Antibody variants against a KTSC domain-containing protein

The target was a KTSC domain-containing protein from Nitrosomonadales: MKVKHEVISKHLLNMIPGCKVRLKRDFNESAMIFYVEISGIIKEFKISDQYLQDYTTTELFDFIKQKEVIQNSYNHRKIKISTREGYPSVSYM

The starting antibody Fv, with VH and VL each numbered sequentially, was: VH: QVQLVQSGAEVKKPGASVKVSCKASGYTFNDHSIHWVRQAPGQGLEWMGRILPINGKAKYAPRLQDRVTMTRDTSTSTVYMELSSLRSEDTAVYYCARSRLPDDNRQYWGQGTTVTVSS VL: DVVMTQSPLSLPVTLGQPASISCKSSQSFSDYIGKTSLNWFQQRPGQSPRRLIYEVSNRDSGVPDRFSGSGSGTDFTLKISRVEAEDVGVYYCMQSGKTPYTFGQGTRLEIK

Modelled complex:
């Protein structure tokens, strides 16, 4: 799990040049929060443990690319990635 | 159209294993999870677990985790459920069912496979 | 485990009259994305189950509009506005928000 979180952090740094990434465990929702800061604006990328138990980091990055998650997050502060009955799902808030 | 076709009925002795197949057609096999649900005679429904065909990862109901194994064969679009150390209470109809996609708001079920464990 | 409790367990109804089935959960089961994965299934005699409703109130494709679902939190309801002969069977609620996914005991709908 730690290795996956490090790989995800590095990927976010590459996809969003100039950002800073901090991690926090969300014990209540069983997820990891990736706080991504760009020019004083903080976005939360929260990825559930359920997703990472079912999918590799490569599969996550393919999902992010296919669903244009970074692009669609422009007007949103919180992005959540999980599964619903095994199906990958993303929501924006 | 979408179909889930299951293997035929089985009669087993206690302590044996059974392996039920579920062949999917009419859709992209890797895009949906497949769930297994069973129903003992005169009883309600029990979720047994599910498998992700894209990577073969499965999740099982804790009550069954030590005895159930789910696998898939992407070349034949088939999932399998194997239940070991059979007991008489495992006598049931076993169903496979497909999850939905956002653009396909329908769930599909196999016809069911009767497994009888004779005491 | 989330326990799903249905009432009534037996529901005799006159043709053309409304029917209502209650389902209560022992705890909240909203998924991580905030959706309430409460499903309703119909099982006609001798057939595989068929999903009628997903996410509380959405009908599966091909399900007649006389079926409707509602509810929130831990309390949910399936309604049939006018019962038809083909509606005979057992109805189950099921939560798919938290593993293991769990079904209610079933409600047997019969024509009087």
């Amino acid at each position: 799990m730690k290795v996956k979180h490090e790989v995800i952090s590095k990927h976010l740094l590459n996809m969003i040049p100039g950002c800073k990434v901090r991690l926090k465990r969300d014990f209540n929702e069983s997820a990891m929060i990736f706080y991504v800061e760009i020019s004083g604006i903080i976005k939360e990328f929260k990825i559930s443990d359920q997703y990472l138990q079912d999918y590799t980091t490569t599969e996550l990055f393919d999902f992010i690319k296919q669903k244009e998650v970074i692009q669609n997050s422009y007007n949103h502060r919180k992005i959540k990635i999980s599964t619903r009955e095994g199906y990958p799902s993303v929501s924006y808030m | 159209q979408v179909q889930l076709v299951q293997s035929g009925a089985e009669v087993k002795k206690p302590g044996a294993s059974v392996k039920v197949s579920c062949k999917a057609s009419g859709y992209t096999f890797n895009d949906h999870s497949i769930h297994w649900v069973r129903q003992a005679p005169g009883q309600g429904l029990e979720w047994m677990g599910r498998i992700l065909p894209i990577n073969g990862k499965a999740k099982y109901a804790p009550r069954l985790q030590d005895r159930v194994t789910m696998t898939r064969d992407t070349s034949t679009s088939t999932v399998y459920m194997e239940l070991s150390s059979l007991r008489s209470e495992d006598t049931a109809v076993y169903y496979c069912a497909r999850s939905r996609l956002p653009d396909d708001n329908r769930q599909y079920w196999g016809q069911g496979t009767t497994v009888t464990v004779s005491s | 485990d989330v326990v799903m409790t249905q009432s009534p367990l037996s529901l005799p109804v006159t043709l053309g009259q409304p029917a209502s089935i209650s389902c209560k959960s022992s705890q909240s089961f909203s998924d991580y994305i905030g959706k309430t994965s409460l499903n309703w299934f119909q099982q006609r005699p001798g057939q595989s189950p068929r999903r009628l409703i997903y996410e509380v109130s959405n009908r599966d494709s091909g399900v007649p509009d006389r079926f409707s679902g509602s509810g929130s939190g831990t309390d949910f309801t399936l309604k049939i506005s006018r019962v038809e002969a083909e509606d005979v069977g057992v109805y189950y609620c099921m939560q798919s928000g938290k593993t293991p996914y769990t079904f209610g005991q079933g409600t047997r709908l019969e024509i009087k």

All structures were computed, and the effect of each edit was inferred from a model's assessment of the interface rather than measured.

Step 1 was VL I33->D, in CDR-L1, and it ranked about level with the start. The isoleucine had lain against target S82, S89, V90 and S91. Aspartate gave up that packing for a salt bridge with target R84, while VL K35 stopped packing against R84 and was left near it as a like charge. The gains and losses may have cancelled. The starting design remained the current lead.

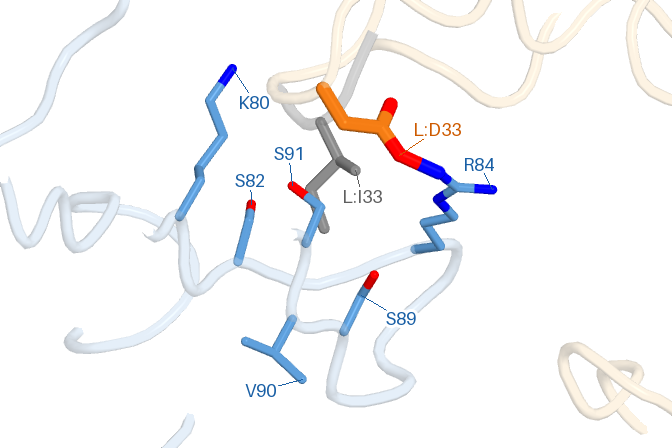
VL I33->D near target S82, R84 and S91, with the old side chain in gray, the new one in orange and target residues in blue. Each close-up shows one of several predicted models, with close polar atoms joined by dashes; the description keeps to bonds found in a majority of the models.

In step 2, VH S33->K in CDR-H1, the modelled interface deteriorated sharply. Serine had formed a hydrogen bond to the backbone of target E85, a loop residue, whereas the lysine variant could not be placed reliably on the target. A long, charged side chain probably did not fit so close to that backbone.

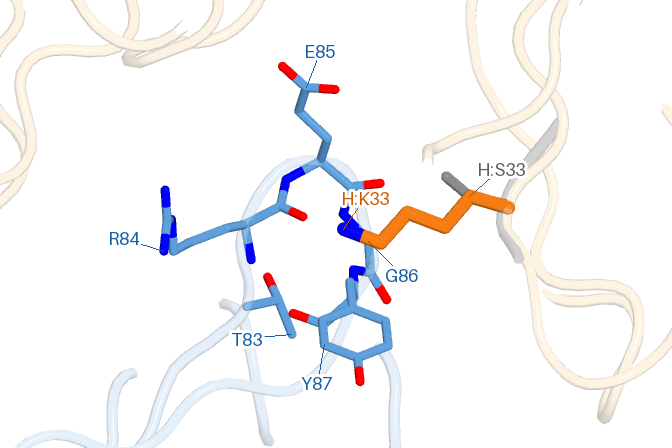
VH S33->K, laid onto the earlier design's pose, beside target T83 through Y87.

Step 3, VH S33->T, ranked higher and became the current lead. Threonine kept the hydrogen bond to the target E85 backbone. Elsewhere, VH H35 gained a hydrogen bond to E85 and VH K59 gained one to target Q53, while VL I33 lost touch with target S89 and V90. Threonine retains a hydroxyl and adds a methyl branch, which may have steadied the local geometry.

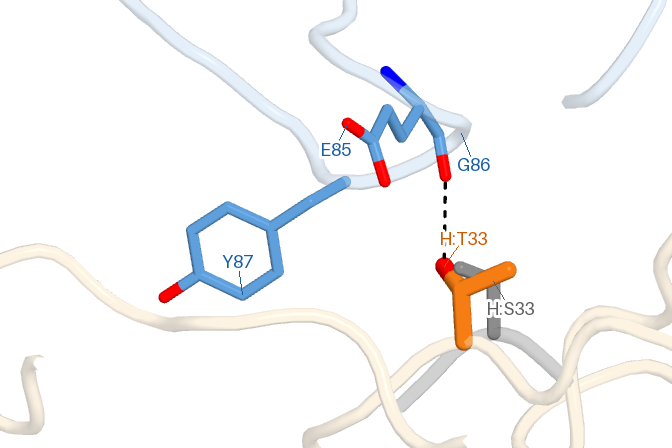
VH S33->T beside target E85, G86 and Y87.

The predicted effect of step 4, VH N55->H in CDR-H2, was strongly negative. In the current lead, asparagine made hydrogen bonds to the backbone of target D54 and to target E59. Histidine yielded no dependable model of the complex, perhaps because its ring could not reproduce the bonding geometry of the amide.

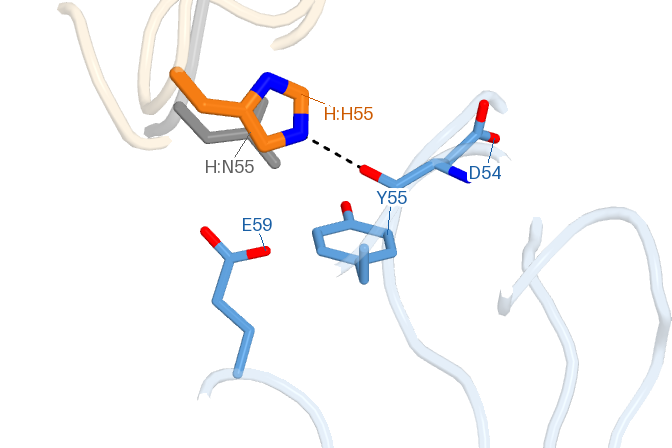
VH N55->H with target D54, Y55 and E59.

Step 5, VL Y101->M in CDR-L3, ranked far worse. The tyrosine had rested against target E85, and with methionine the binder's placement became uncertain. A flexible chain was plausibly a poor substitute for a broad, rigid ring beside that glutamate.

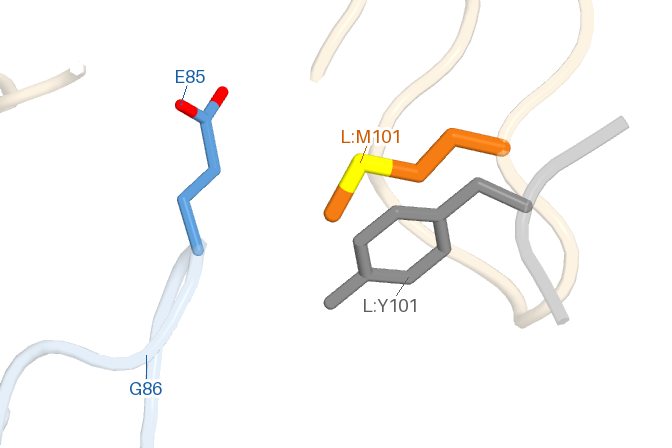
VL Y101->M next to target E85 and G86.

Step 6 applied VL I33->D to the current lead carrying VH T33, and the modelled interface improved. Isoleucine's packing against target K80, S82 and S91 gave way to a salt bridge with target R84, and VL Y32 lost its contact with target S48. Unlike in step 1, VL K35 did not trade its packing for a like-charge encounter with R84, which may explain the difference. An edit that was neutral in one background thus helped in another, and it was carried forward.

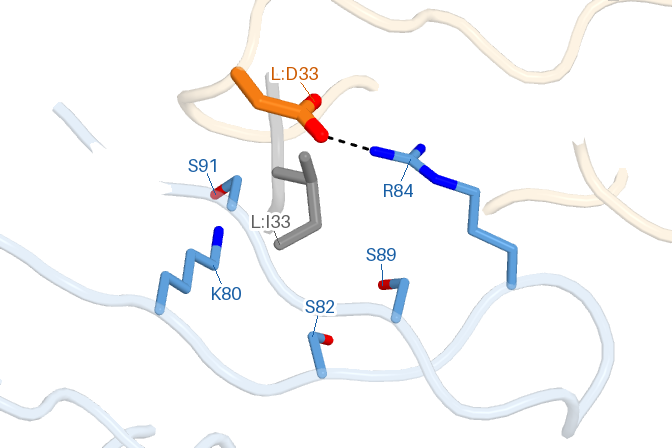
VL I33->D among target K80, S82, R84, S89 and S91.

With step 7, VL Y32->I in CDR-L1, the modelled interaction got stronger. Although tyrosine had packed broadly in the starting design, in the current lead it touched only target E29. Isoleucine reached E29 and the target strand residues K46, S48, K80 and S82, and its backbone formed a hydrogen bond to K80. Neighbouring VL D31 also gained a hydrogen bond to target S82. The smaller, branched side chain apparently let the loop settle against the strands, and this variant became the current lead.

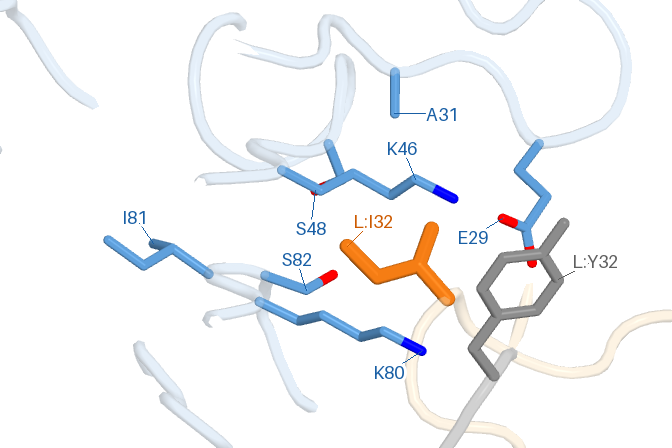
VL Y32->I, with the old binder laid onto the new pose, near target E29, K46, S48, K80 and S82.

Step 8, VH R50->N in CDR-H2, ranked much lower. Arginine had formed a salt bridge with target D54, in a helix, while the short, neutral asparagine only grazed target E85. VH L52 left target D54 and Y55 for Y87, which VH N30 and I54 now also contacted, and VH T33 lost its packing against E85. The new contacts evidently did not make up for the lost hold on the helix.

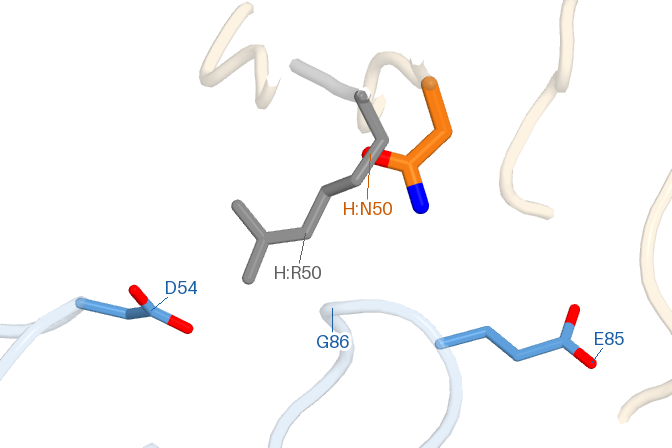
VH R50->N with target D54, E85 and G86.

For step 9, VH T33->V, the predicted effect was negative. Valine sat against target E85 and G86 but lacked threonine's hydrogen bond to the E85 backbone. Because the two side chains have nearly the same shape, the comparison pointed to the hydroxyl as the useful feature.

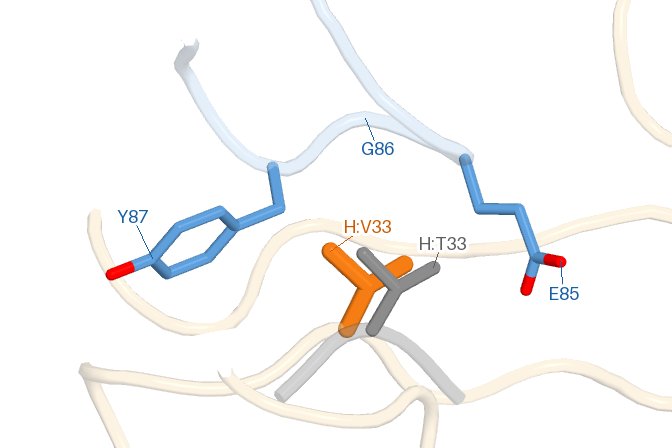
VH T33->V beside target E85, G86 and Y87.

The modelled interaction weakened in step 10, VL I32->W. Tryptophan lay against target K80, I81 and S82 and made a hydrogen bond to S82, but gave up the contacts with target E29, K46 and S48 and the backbone bond to K80. VL D31 lost its own bond to S82, and VH K59 its packing against target Q53. Taken with step 7, this suggested that the site suited a compact aliphatic group better than a large aromatic one.

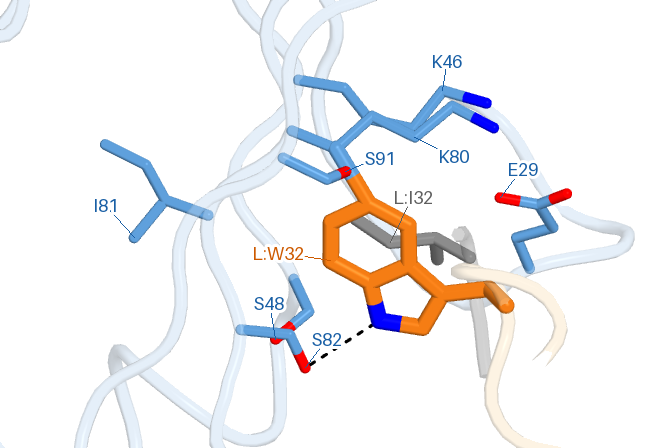
VL I32->W among target E29, K46, S48, K80, I81 and S82.

Step 11 made the edit VL S37->F in CDR-L1, and the modelled interface deteriorated greatly. Serine had hardly reached target R84. Phenylalanine pressed against it, while VL D31 lost both its packing with R84 and its hydrogen bond to target S82. The ring seemed to make its contact at the expense of a more valuable arrangement.

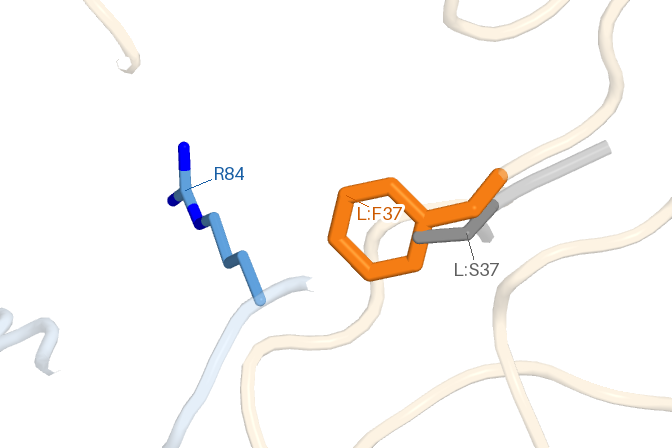
VL S37->F next to target R84.

Step 12, VL S96->R in CDR-L3, had a large negative predicted effect. Serine had sat against target E85 and formed a hydrogen bond to it, whereas arginine left no trustworthy placement of the binder. Its charge complements a glutamate, but there was probably too little room for it.

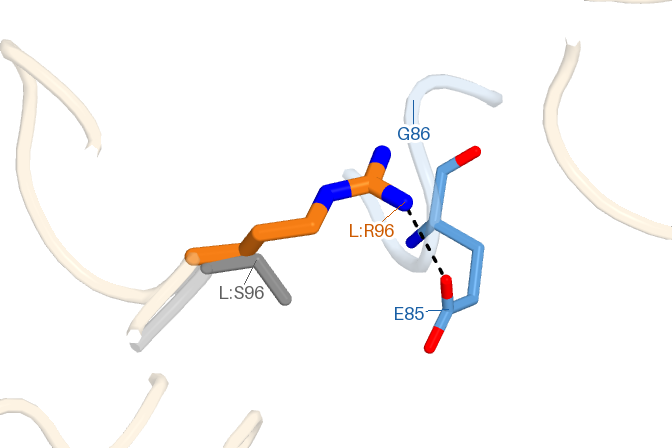
VL S96->R with target E85 and G86.

In step 13, VH N55->Y ranked worse. Tyrosine leaned on target Y55 but made neither of asparagine's hydrogen bonds, to the target D54 backbone and to E59. VH L52 came away from target D54 and Y55, and VH N30, T33 and L52 picked up contacts with target Y87. As with histidine, the likely cost was the loss of the amide's bonds.

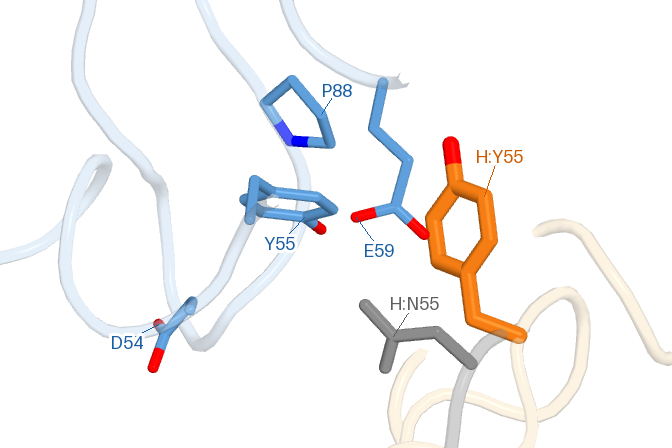
VH N55->Y near target D54, Y55, E59 and P88.

Step 14, VH R50->K, made the modelled interaction much weaker. Lysine kept the salt bridge with target D54, so that contact alone did not explain the result. Elsewhere, VH H35 lost its hydrogen bond to target E85, VH T33 its packing with E85 and VH L52 its packing with target G86. VH K57 came near the like-charged target K4, although VL R51 gained a salt bridge to E85. Arginine's reach and flat guanidinium group may have organised this region in a way that charge alone could not.

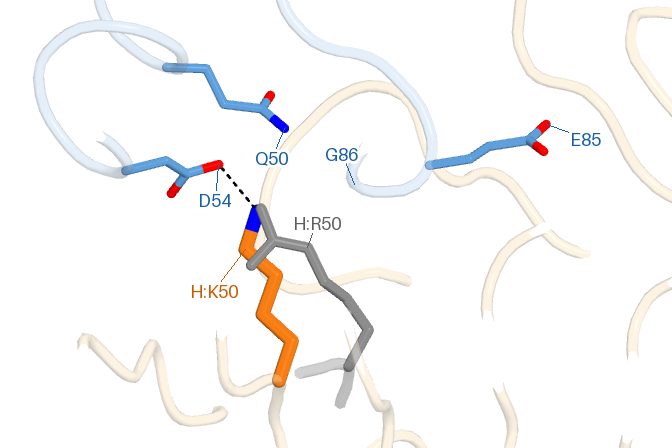
VH R50->K with target Q50, D54, E85 and G86.

After step 15, VL S96->T, the ranking was essentially unchanged. Threonine made the same hydrogen bond and packing contact with target E85 as serine, suggesting that either small hydroxyl residue fitted. The current lead kept its serine.

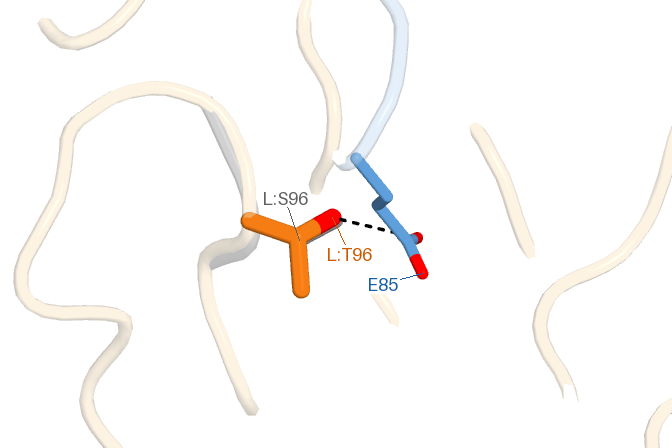
VL S96->T beside target E85.

The best design overall came from step 7, carried VH S33->T + VL Y32->I + VL I33->D, and ranked far higher than the start, with a confidently predicted interface: VH: QVQLVQSGAEVKKPGASVKVSCKASGYTFNDHTIHWVRQAPGQGLEWMGRILPINGKAKYAPRLQDRVTMTRDTSTSTVYMELSSLRSEDTAVYYCARSRLPDDNRQYWGQGTTVTVSS VL: DVVMTQSPLSLPVTLGQPASISCKSSQSFSDIDGKTSLNWFQQRPGQSPRRLIYEVSNRDSGVPDRFSGSGSGTDFTLKISRVEAEDVGVYYCMQSGKTPYTFGQGTRLEIK

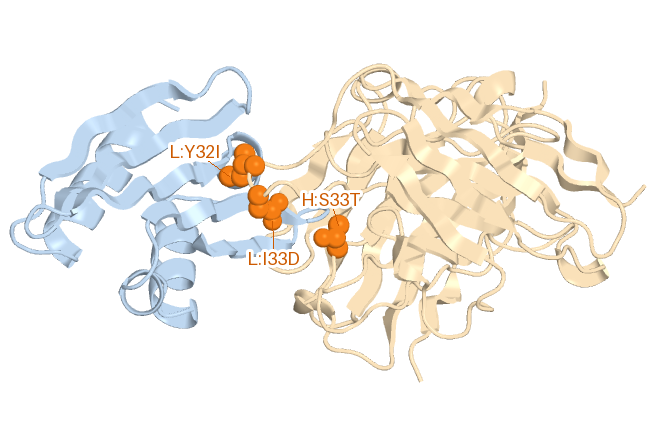
The whole final complex, with the target in pale blue, the binder in pale orange and the side chains of VH T33, VL I32 and VL D33 as orange spheres.

The predictions favored a binder that engaged three parts of this target. Around target E85, they favored small hydroxyl residues, threonine at VH 33 and serine or threonine at VL 96, together with the ring of VL Y101. VH H35 also bonded to E85 and VH L101 lay against target Y87, though neither was varied. Around target D54 and E59, they favored arginine specifically at VH 50 and the amide of asparagine at VH 55. Along the target strands, they favored compact isoleucine at VL 32 and, once VH T33 was present, aspartate at VL 33, which joined VL D31 in pairing with target R84.

They disfavored long basic side chains at VH 33 and VL 96, loss of the hydroxyl at VH 33, aromatic rings at VL 32, VL 37 and VH 55, methionine at VL 101, and shorter replacements for VH R50, even one that kept its charge.